The target is a CpXC domain-containing protein from Eubacteriales, shown here as what may be a single domain: MRVYCRCGNMLTNQLDPNDTEYYVYSDREWCEIQKNEYIHVLDIPYPRYNVWHCEKCGRITLFDDSYNLVKVYKPEE

The starting design is an 83-residue minibinder: SNTIRATVRSGDHVAIVEHDKRTGEYAIFVGPADDPSRAELLKSFHASELLEARRALHKRAFDPRARAALDGLRAFRQALKAQ

Folding the sequences together gives this model.
């Protein structure tokens, strides 16, 4: 997937691995993942929100689990 | 016999995940939720490629069929744990 940041930088998760996409879990989600002593790769769900970081301007773009835009957070000046 | 299967509804789609324990092969079928008999093969891969296959599906998760396949893998894992 490709999305232009508001600063004009092109964001993508197509590189494997990449530095754009961050896996961010709520504490509730994290507790659910850690409830078993041994964890299979399929026991780790993708997070409820997709969090993308722009390396050029530092904006954080939040998508829902269907990749609809939810919000853009801009670093403070 | 050696095949484990899981089925899940994901929005307007159904995903069917089959795993042959003898060969190590996975097959993921996706079709309309109201007509699972029309499910078509979306992706097949060997168990050794499970992480790579899951990551590839996630990169396409804006596509509801790729999301259904991911939901299918999650349902498959839960079914396996229940045995």
């Amino acid at each position: 997937m490709r999305v232009y940041c508001r600063c004009g930088n092109m964001l993508t998760n197509q590189l494997d691995p990449n530095d754009t996409e961050y896996y961010v879990y709520s504490d509730r989600e994290w507790c659910e993942i850690q409830k078993n002593e041994y964890i299979h790769v399929l026991d780790i769900p993708y997070p409820r929100y997709n969090v993308w970081h722009c390396e050029k301007c530092g904006r954080i773009t939040l998508f829902d689990d269907s990749y609809n835009l939810v919000k853009v957070y801009k670093p403070e000046e | 016999s050696n095949t484990i299967r899981a089925t899940v509804r994901s929005g307007d789609h159904v995903a069917i995940v089959e795993h042959d324990k003898r060969t190590g092969e996975y097959a993921i079928f996706v079709g309309p939720a109201d007509d699972p008999s029309r499910a078509e093969l979306l992706k097949s891969f060997h168990a050794s490629e499970l992480l790579e296959a899951r990551r590839a599906l996630h990169k396409r998760a804006f596509d509801p069929r790729a999301r259904a396949a991911l939901d299918g893998l999650r349902a498959f894992r839960q079914a396996l744990k229940a045995q």

The site is built mostly from target loops, with a short helical stretch at Val41, Leu42 and Asp43. It includes the target's aromatic Tyr23, Tyr46 and Tyr67 and acidic Asp16 and Asp65. All structures and outcomes described here are computed, not measured.

Each round mutates the baseline, the best binder so far, and is compared with it. Residues belong to the binder unless identified as the target's.

## Round 1

Arg74, in the second helix, only grazes target Pro45. What does Arg74→Gln do?

Prediction: The calculation favors it, and it enters the baseline. Gln74 makes no lasting contact, while Arg67 gains a hydrogen bond to the backbone of target Asp65. Any benefit may be indirect.

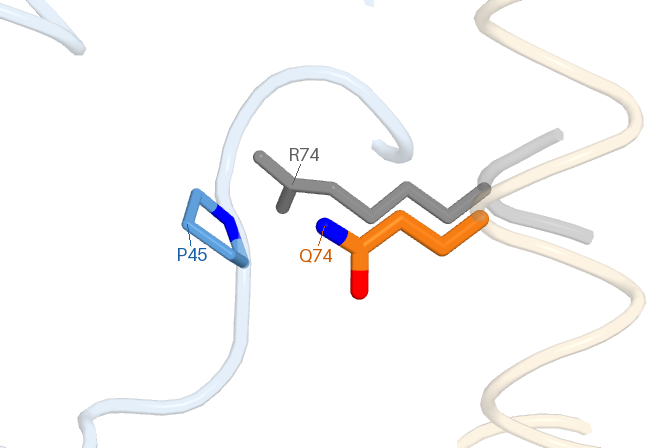
Arg74→Gln beside target Pro45, with the old side chain gray, the new one orange and the target blue. Each close-up shows one of several predicted models, with close polar atoms joined by dashes; a bond that most other predictions lack is treated as absent in the text.

## Round 2

Arg55 in the first helix forms a salt bridge with target Asp16, and loop residue Phe62 rests against target Met1 and Tyr67. How do Arg55→Lys and Phe62→His fare?

Prediction: The pair is predicted to be harmful and is dropped. Both new residues keep those partners, though Lys59 loses a hydrogen bond to the backbone of target Asn13. The more polar histidine may suit its neighbors less well, but this round cannot separate the mutations.

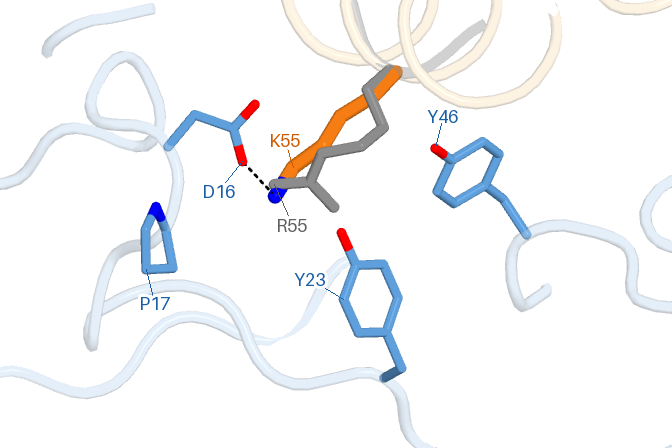
Arg55→Lys with target Asp16, Pro17, Tyr23 and Tyr46.

## Round 3

Arg54 in the first helix hydrogen-bonds to the target backbone at Val41 and Ile44, as Arg67 in the second does at Asp65. What follows from Arg54→Met and Arg67→Asn?

Prediction: They are strongly disfavored by the calculation, and the baseline stands. No reliable bound arrangement emerges. Methionine cannot donate arginine's hydrogen bonds, and asparagine is short and uncharged, so either could be responsible.

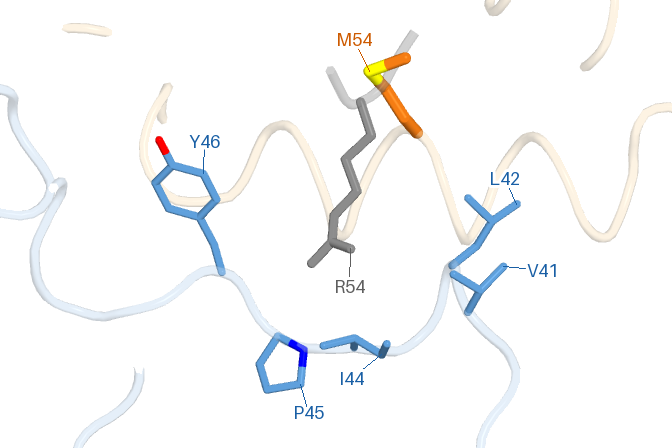
Arg54→Met near target Val41, Leu42, Ile44 and Tyr46.

## Round 4

Arg77 in the second helix lies against target His40 and Leu42 and pairs with target Asp43. What if Arg77→Met accompanies Arg54→Met, which replaces the arginine bonded to the target backbone?

Prediction: A large destabilization is predicted, so neither is kept. The binder cannot be placed with confidence. Nonpolar packing probably cannot replace these arginines' polar bonds, although each mutation's share is unknown.

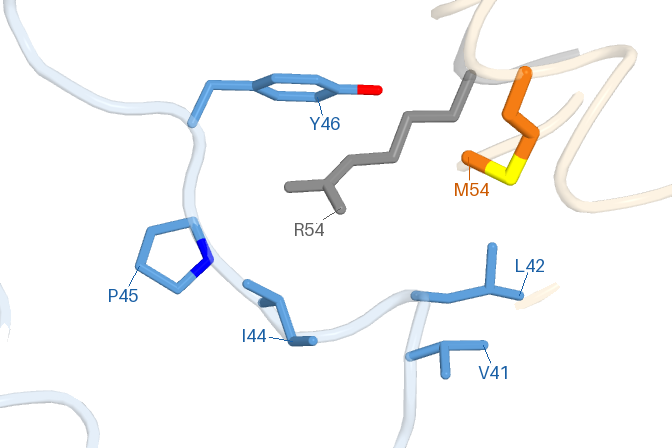
Arg54→Met with target Val41, Ile44 and Pro45.

## Round 5

In the first helix, His58 hydrogen-bonds to target Glu21, Asn50 and Tyr67 and touches target Tyr46, while Arg60 has no regular partner. What comes of His58→Trp with Arg60→Asn?

Prediction: Together they are predicted to stabilize the complex, and both are carried forward. Trp58 hydrogen-bonds to target Tyr23 and nestles among target Tyr23, Pro45, Tyr46 and Pro47. Asn60 just brushes target Gln14. The broad indole plausibly suits this cluster of rings, though the pairing leaves the credit open.

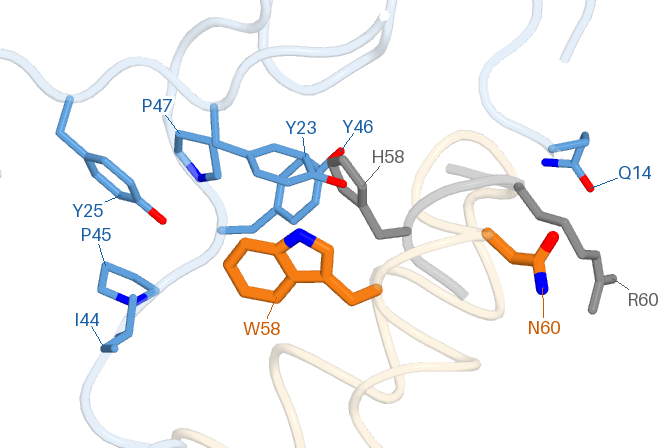
His58→Trp and Arg60→Asn with target Gln14, Tyr23, Pro45, Tyr46 and Pro47.

## Round 6

Phe62 contacts target Met1 and Tyr67, and Arg67 now leans on target Tyr46 and forms a salt bridge with target Asp65. How are Phe62→Ile and Arg67→Glu received?

Prediction: The calculation heavily disfavors them, and they are discarded. There is no dependable model of the complex. Glutamate may be repelled by target Asp65, and losing the aromatic ring could add to the cost.

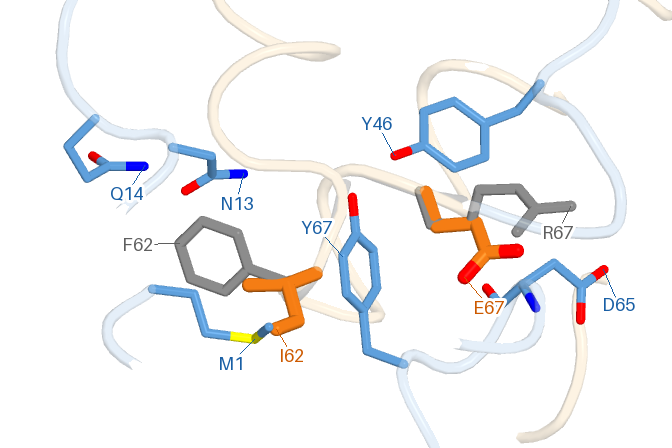
Phe62→Ile and Arg67→Glu, overlaid on the baseline pose, near target Met1, Tyr46, Asp65 and Tyr67.

## Round 7

Trp58 spans target Tyr23, Pro45, Tyr46 and Pro47. What is the effect of Trp58→Thr alone?

Prediction: It is predicted to destabilize the complex, so tryptophan stays. Threonine still touches the tyrosines but loses the prolines and the hydrogen bond to target Tyr23. It is probably too small to fill the space.

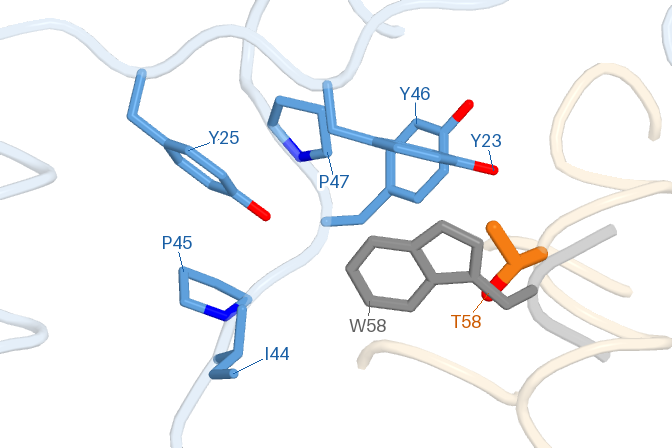
Trp58→Thr among target Tyr23, Pro45, Tyr46 and Pro47.

## Round 8

Lys59 in the first helix skims the target loop around Asn13 to Asp16, while Arg67 pairs with target Asp65. What about Lys59→Leu with Arg67→Tyr?

Prediction: This combination is predicted to be very harmful and is set aside. No trustworthy pose is found. Losing the positive charge beside target Asp65 is one possible cause, but leucine may contribute.

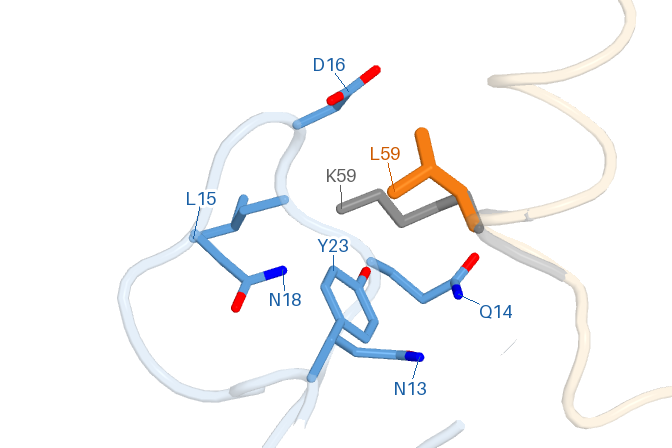
Lys59→Leu, overlaid on the baseline pose, by target Asn13, Gln14, Leu15 and Asp16.

## Round 9

Arg55 pairs with target Asp16. What does Arg55→Lys do by itself?

Prediction: It is predicted to be harmless but no real gain, so Arg55 remains. Lysine preserves the salt bridge, suggesting that either positive residue serves. That points to Phe62→His as the liability in round 2, although the baseline differs.

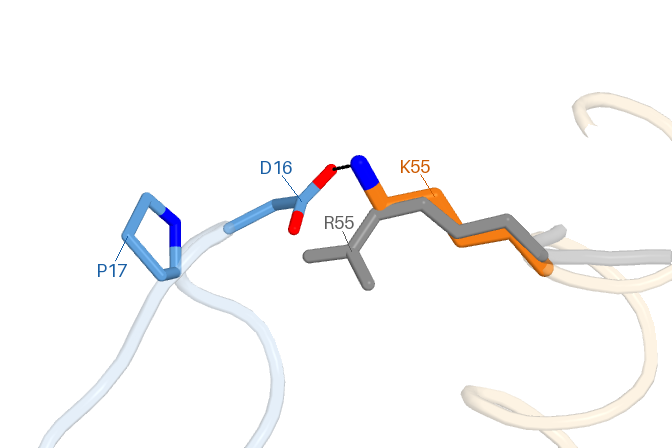
Arg55→Lys beside target Asp16 and Pro17.

## Round 10

Phe62 sits against target Met1 and Tyr67, and Arg77 forms a salt bridge with target Asp43. Where do Phe62→Leu and Arg77→Trp lead?

Prediction: The variant is disfavored by the calculation and goes no further. Leu62 keeps the same neighbors. Trp77 still covers target His40 and Leu42, and both it and Gln78 hydrogen-bond to target Asp43. These neutral bonds may not repay the lost salt bridge, or leucine may fit less well than a ring.

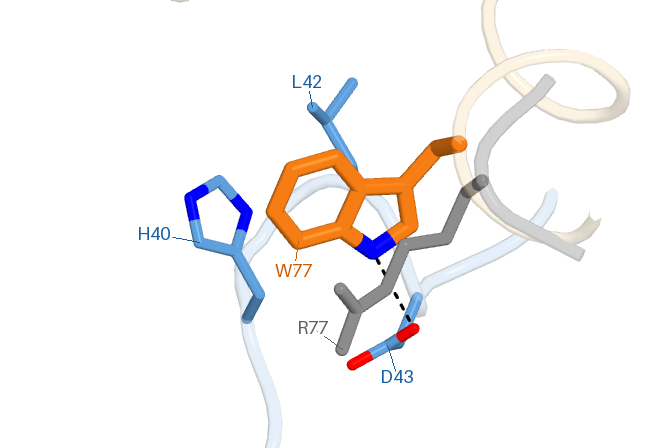
Arg77→Trp with target His40, Leu42 and Asp43.

## Round 11

Trp58 occupies the target's tyrosine and proline cluster, and Gln78 in the second helix lightly touches target Asp43. What happens with Trp58→His and Gln78→Glu?

Prediction: A less stable complex is predicted, leaving the baseline unchanged. His58 hydrogen-bonds to target Glu21 and Tyr67 but gives up target Tyr23 and the prolines. Glu78 finds no steady partner. Reduced packing may matter, as may an added negative charge near target Asp43.

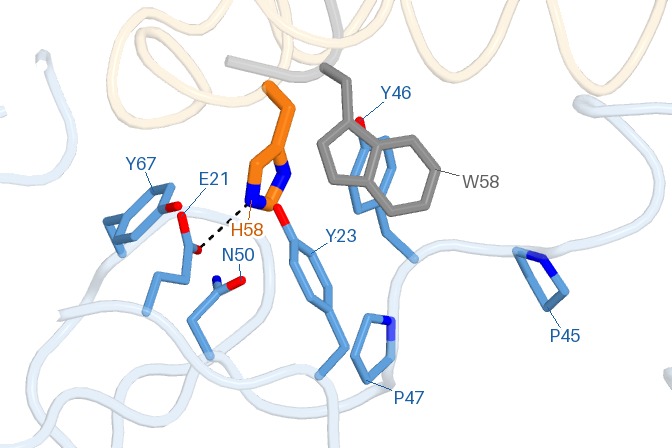
Trp58→His with target Glu21, Tyr23, Tyr46 and Tyr67.

## Round 12

Arg55 and Arg67 form salt bridges with target Asp16 and Asp65, respectively. How does the design respond to Arg55→Tyr and Arg67→Tyr?

Prediction: The mutations are predicted to destabilize the complex severely, and neither is retained. The binder has no convincing placement, perhaps because both target aspartates lose their positive partners.

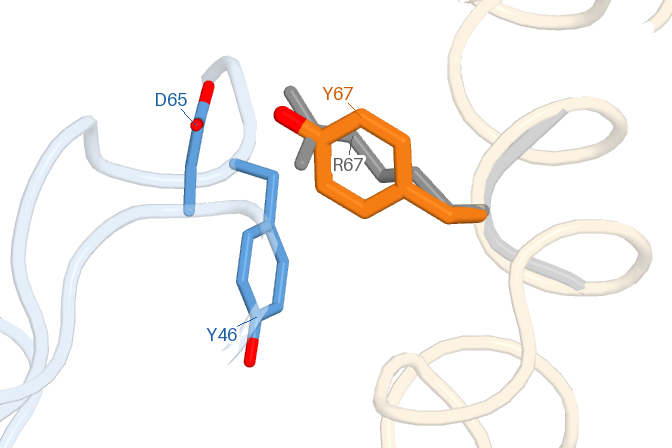
Arg67→Tyr, overlaid on the baseline pose, near target Tyr46 and Asp65.

## Round 13

What if the only mutation is Arg55→Val, at the residue that pairs with target Asp16?

Prediction: The calculation strongly disfavors it, and arginine stays. Val55 scarcely reaches target Tyr23, the salt bridge is gone, and Trp58 loses its hydrogen bond to that tyrosine. Since lysine is tolerated, position 55 appears to need a long, positive side chain.

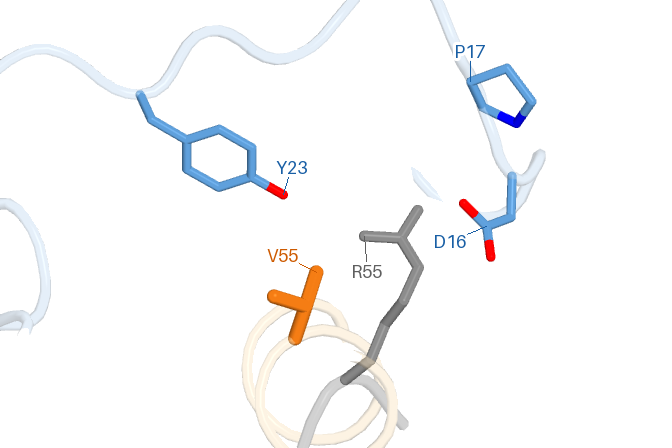
Arg55→Val with target Asp16, Pro17 and Tyr23.

## Round 14

Lys43, on a binder strand, has no persistent target contact, whereas Trp58 lies among the target's tyrosines and prolines. How do Lys43→Met and Trp58→His compare with the baseline?

Prediction: They are predicted to be harmful and are not adopted. Met43 remains unengaged. His58 again trades target Tyr23 and the prolines for target Glu21 and Tyr67, and Arg54 lets go of target Val41. Position 58 is the likelier cause.

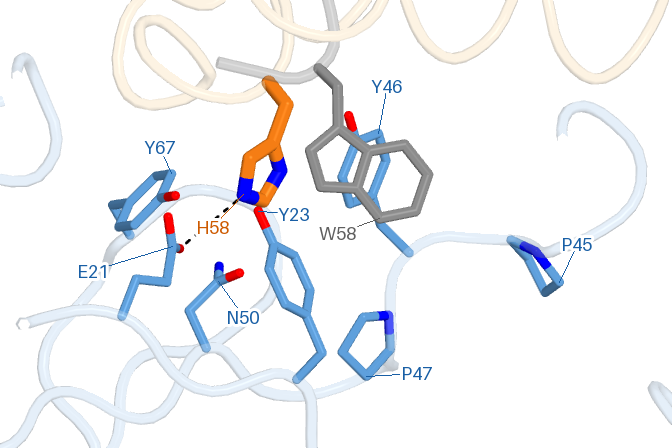
Trp58→His near target Glu21, Tyr23, Pro45, Pro47 and Tyr67.

## Round 15

Lys59 loosely contacts the target loop around Asn13, and Arg67 engages target Tyr46 and Asp65. What results from Lys59→Ile with Arg67→Lys?

Prediction: The pair is predicted to be helpful and joins the baseline. The backbone of Ile59 hydrogen-bonds to target Asn13 and Gln14. Lys67 stays against target Tyr46 and Asp65, without arginine's salt bridge or hydrogen bond. The helix may settle better against the loop while lysine preserves the charge, but neither mutation is tested alone.

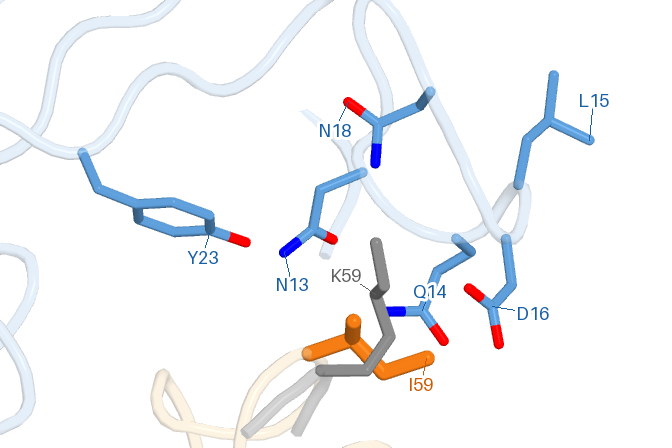
Lys59→Ile beside target Asn13, Gln14, Leu15 and Asp16.

## Round 16

Trp58 contacts the target's ring cluster, and Ile59 bonds through its backbone to target Asn13 and Gln14. What do Trp58→His and Ile59→Lys do?

Prediction: They are disfavored by the calculation, and the baseline holds. His58 hydrogen-bonds to target Glu21 and Tyr67, and Lys59 to target Asn13, Gln14 and Leu15. These polar contacts apparently fail to offset the lost tryptophan packing, in line with the other returns to histidine.

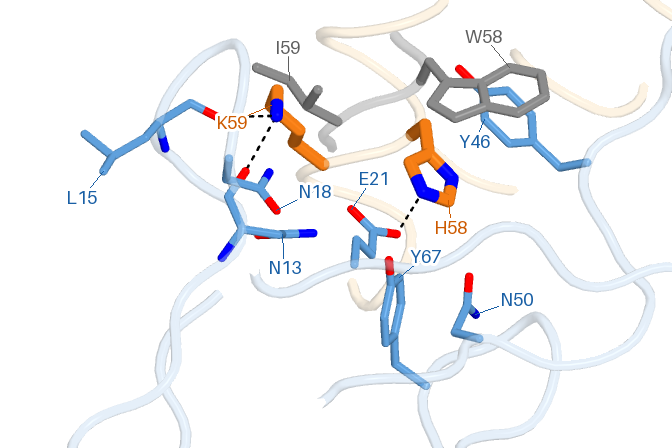
Trp58→His and Ile59→Lys with target Asn13, Leu15, Glu21, Tyr46 and Tyr67.

## What does this target want from a binder?

The best design comes from round 15 and is strongly favored over the start by the calculation. It carries His58→Trp, Lys59→Ile, Arg60→Asn, Arg67→Lys and Arg74→Gln: SNTIRATVRSGDHVAIVEHDKRTGEYAIFVGPADDPSRAELLKSFHASELLEARRALWINAFDPRAKAALDGLQAFRQALKAQ

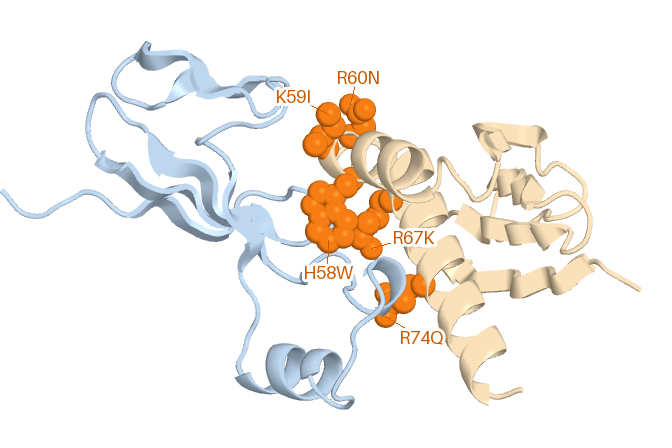
The final complex, with the target pale blue, the binder pale orange and side chains that differ from the start as orange spheres.

The predictions favor aromatic packing surrounded by positive charges. The clearest preferences are tryptophan at 58, against target Tyr23, Pro45, Tyr46 and Pro47, and arginine or lysine at 55, opposite target Asp16.

Paired mutations suggest, less firmly, keeping Arg54 for the target backbone at Val41 and Ile44, Phe62 for target Met1 and Tyr67, a positive residue at 67 near target Asp65, and Arg77 for target Asp43. Glutamine is preferred to arginine at 74, and Ile59 is favored together with Lys67. In the final model, Leu50, Leu51 and Leu73 cover target Val41 and Leu42, and Lys81 also pairs with target Asp43, though these positions go untested.

The calculations argue against shrinking residue 58, replacing Arg54 with a nonpolar side chain, or putting neutral or acidic residues in place of the charges facing the target's aspartates.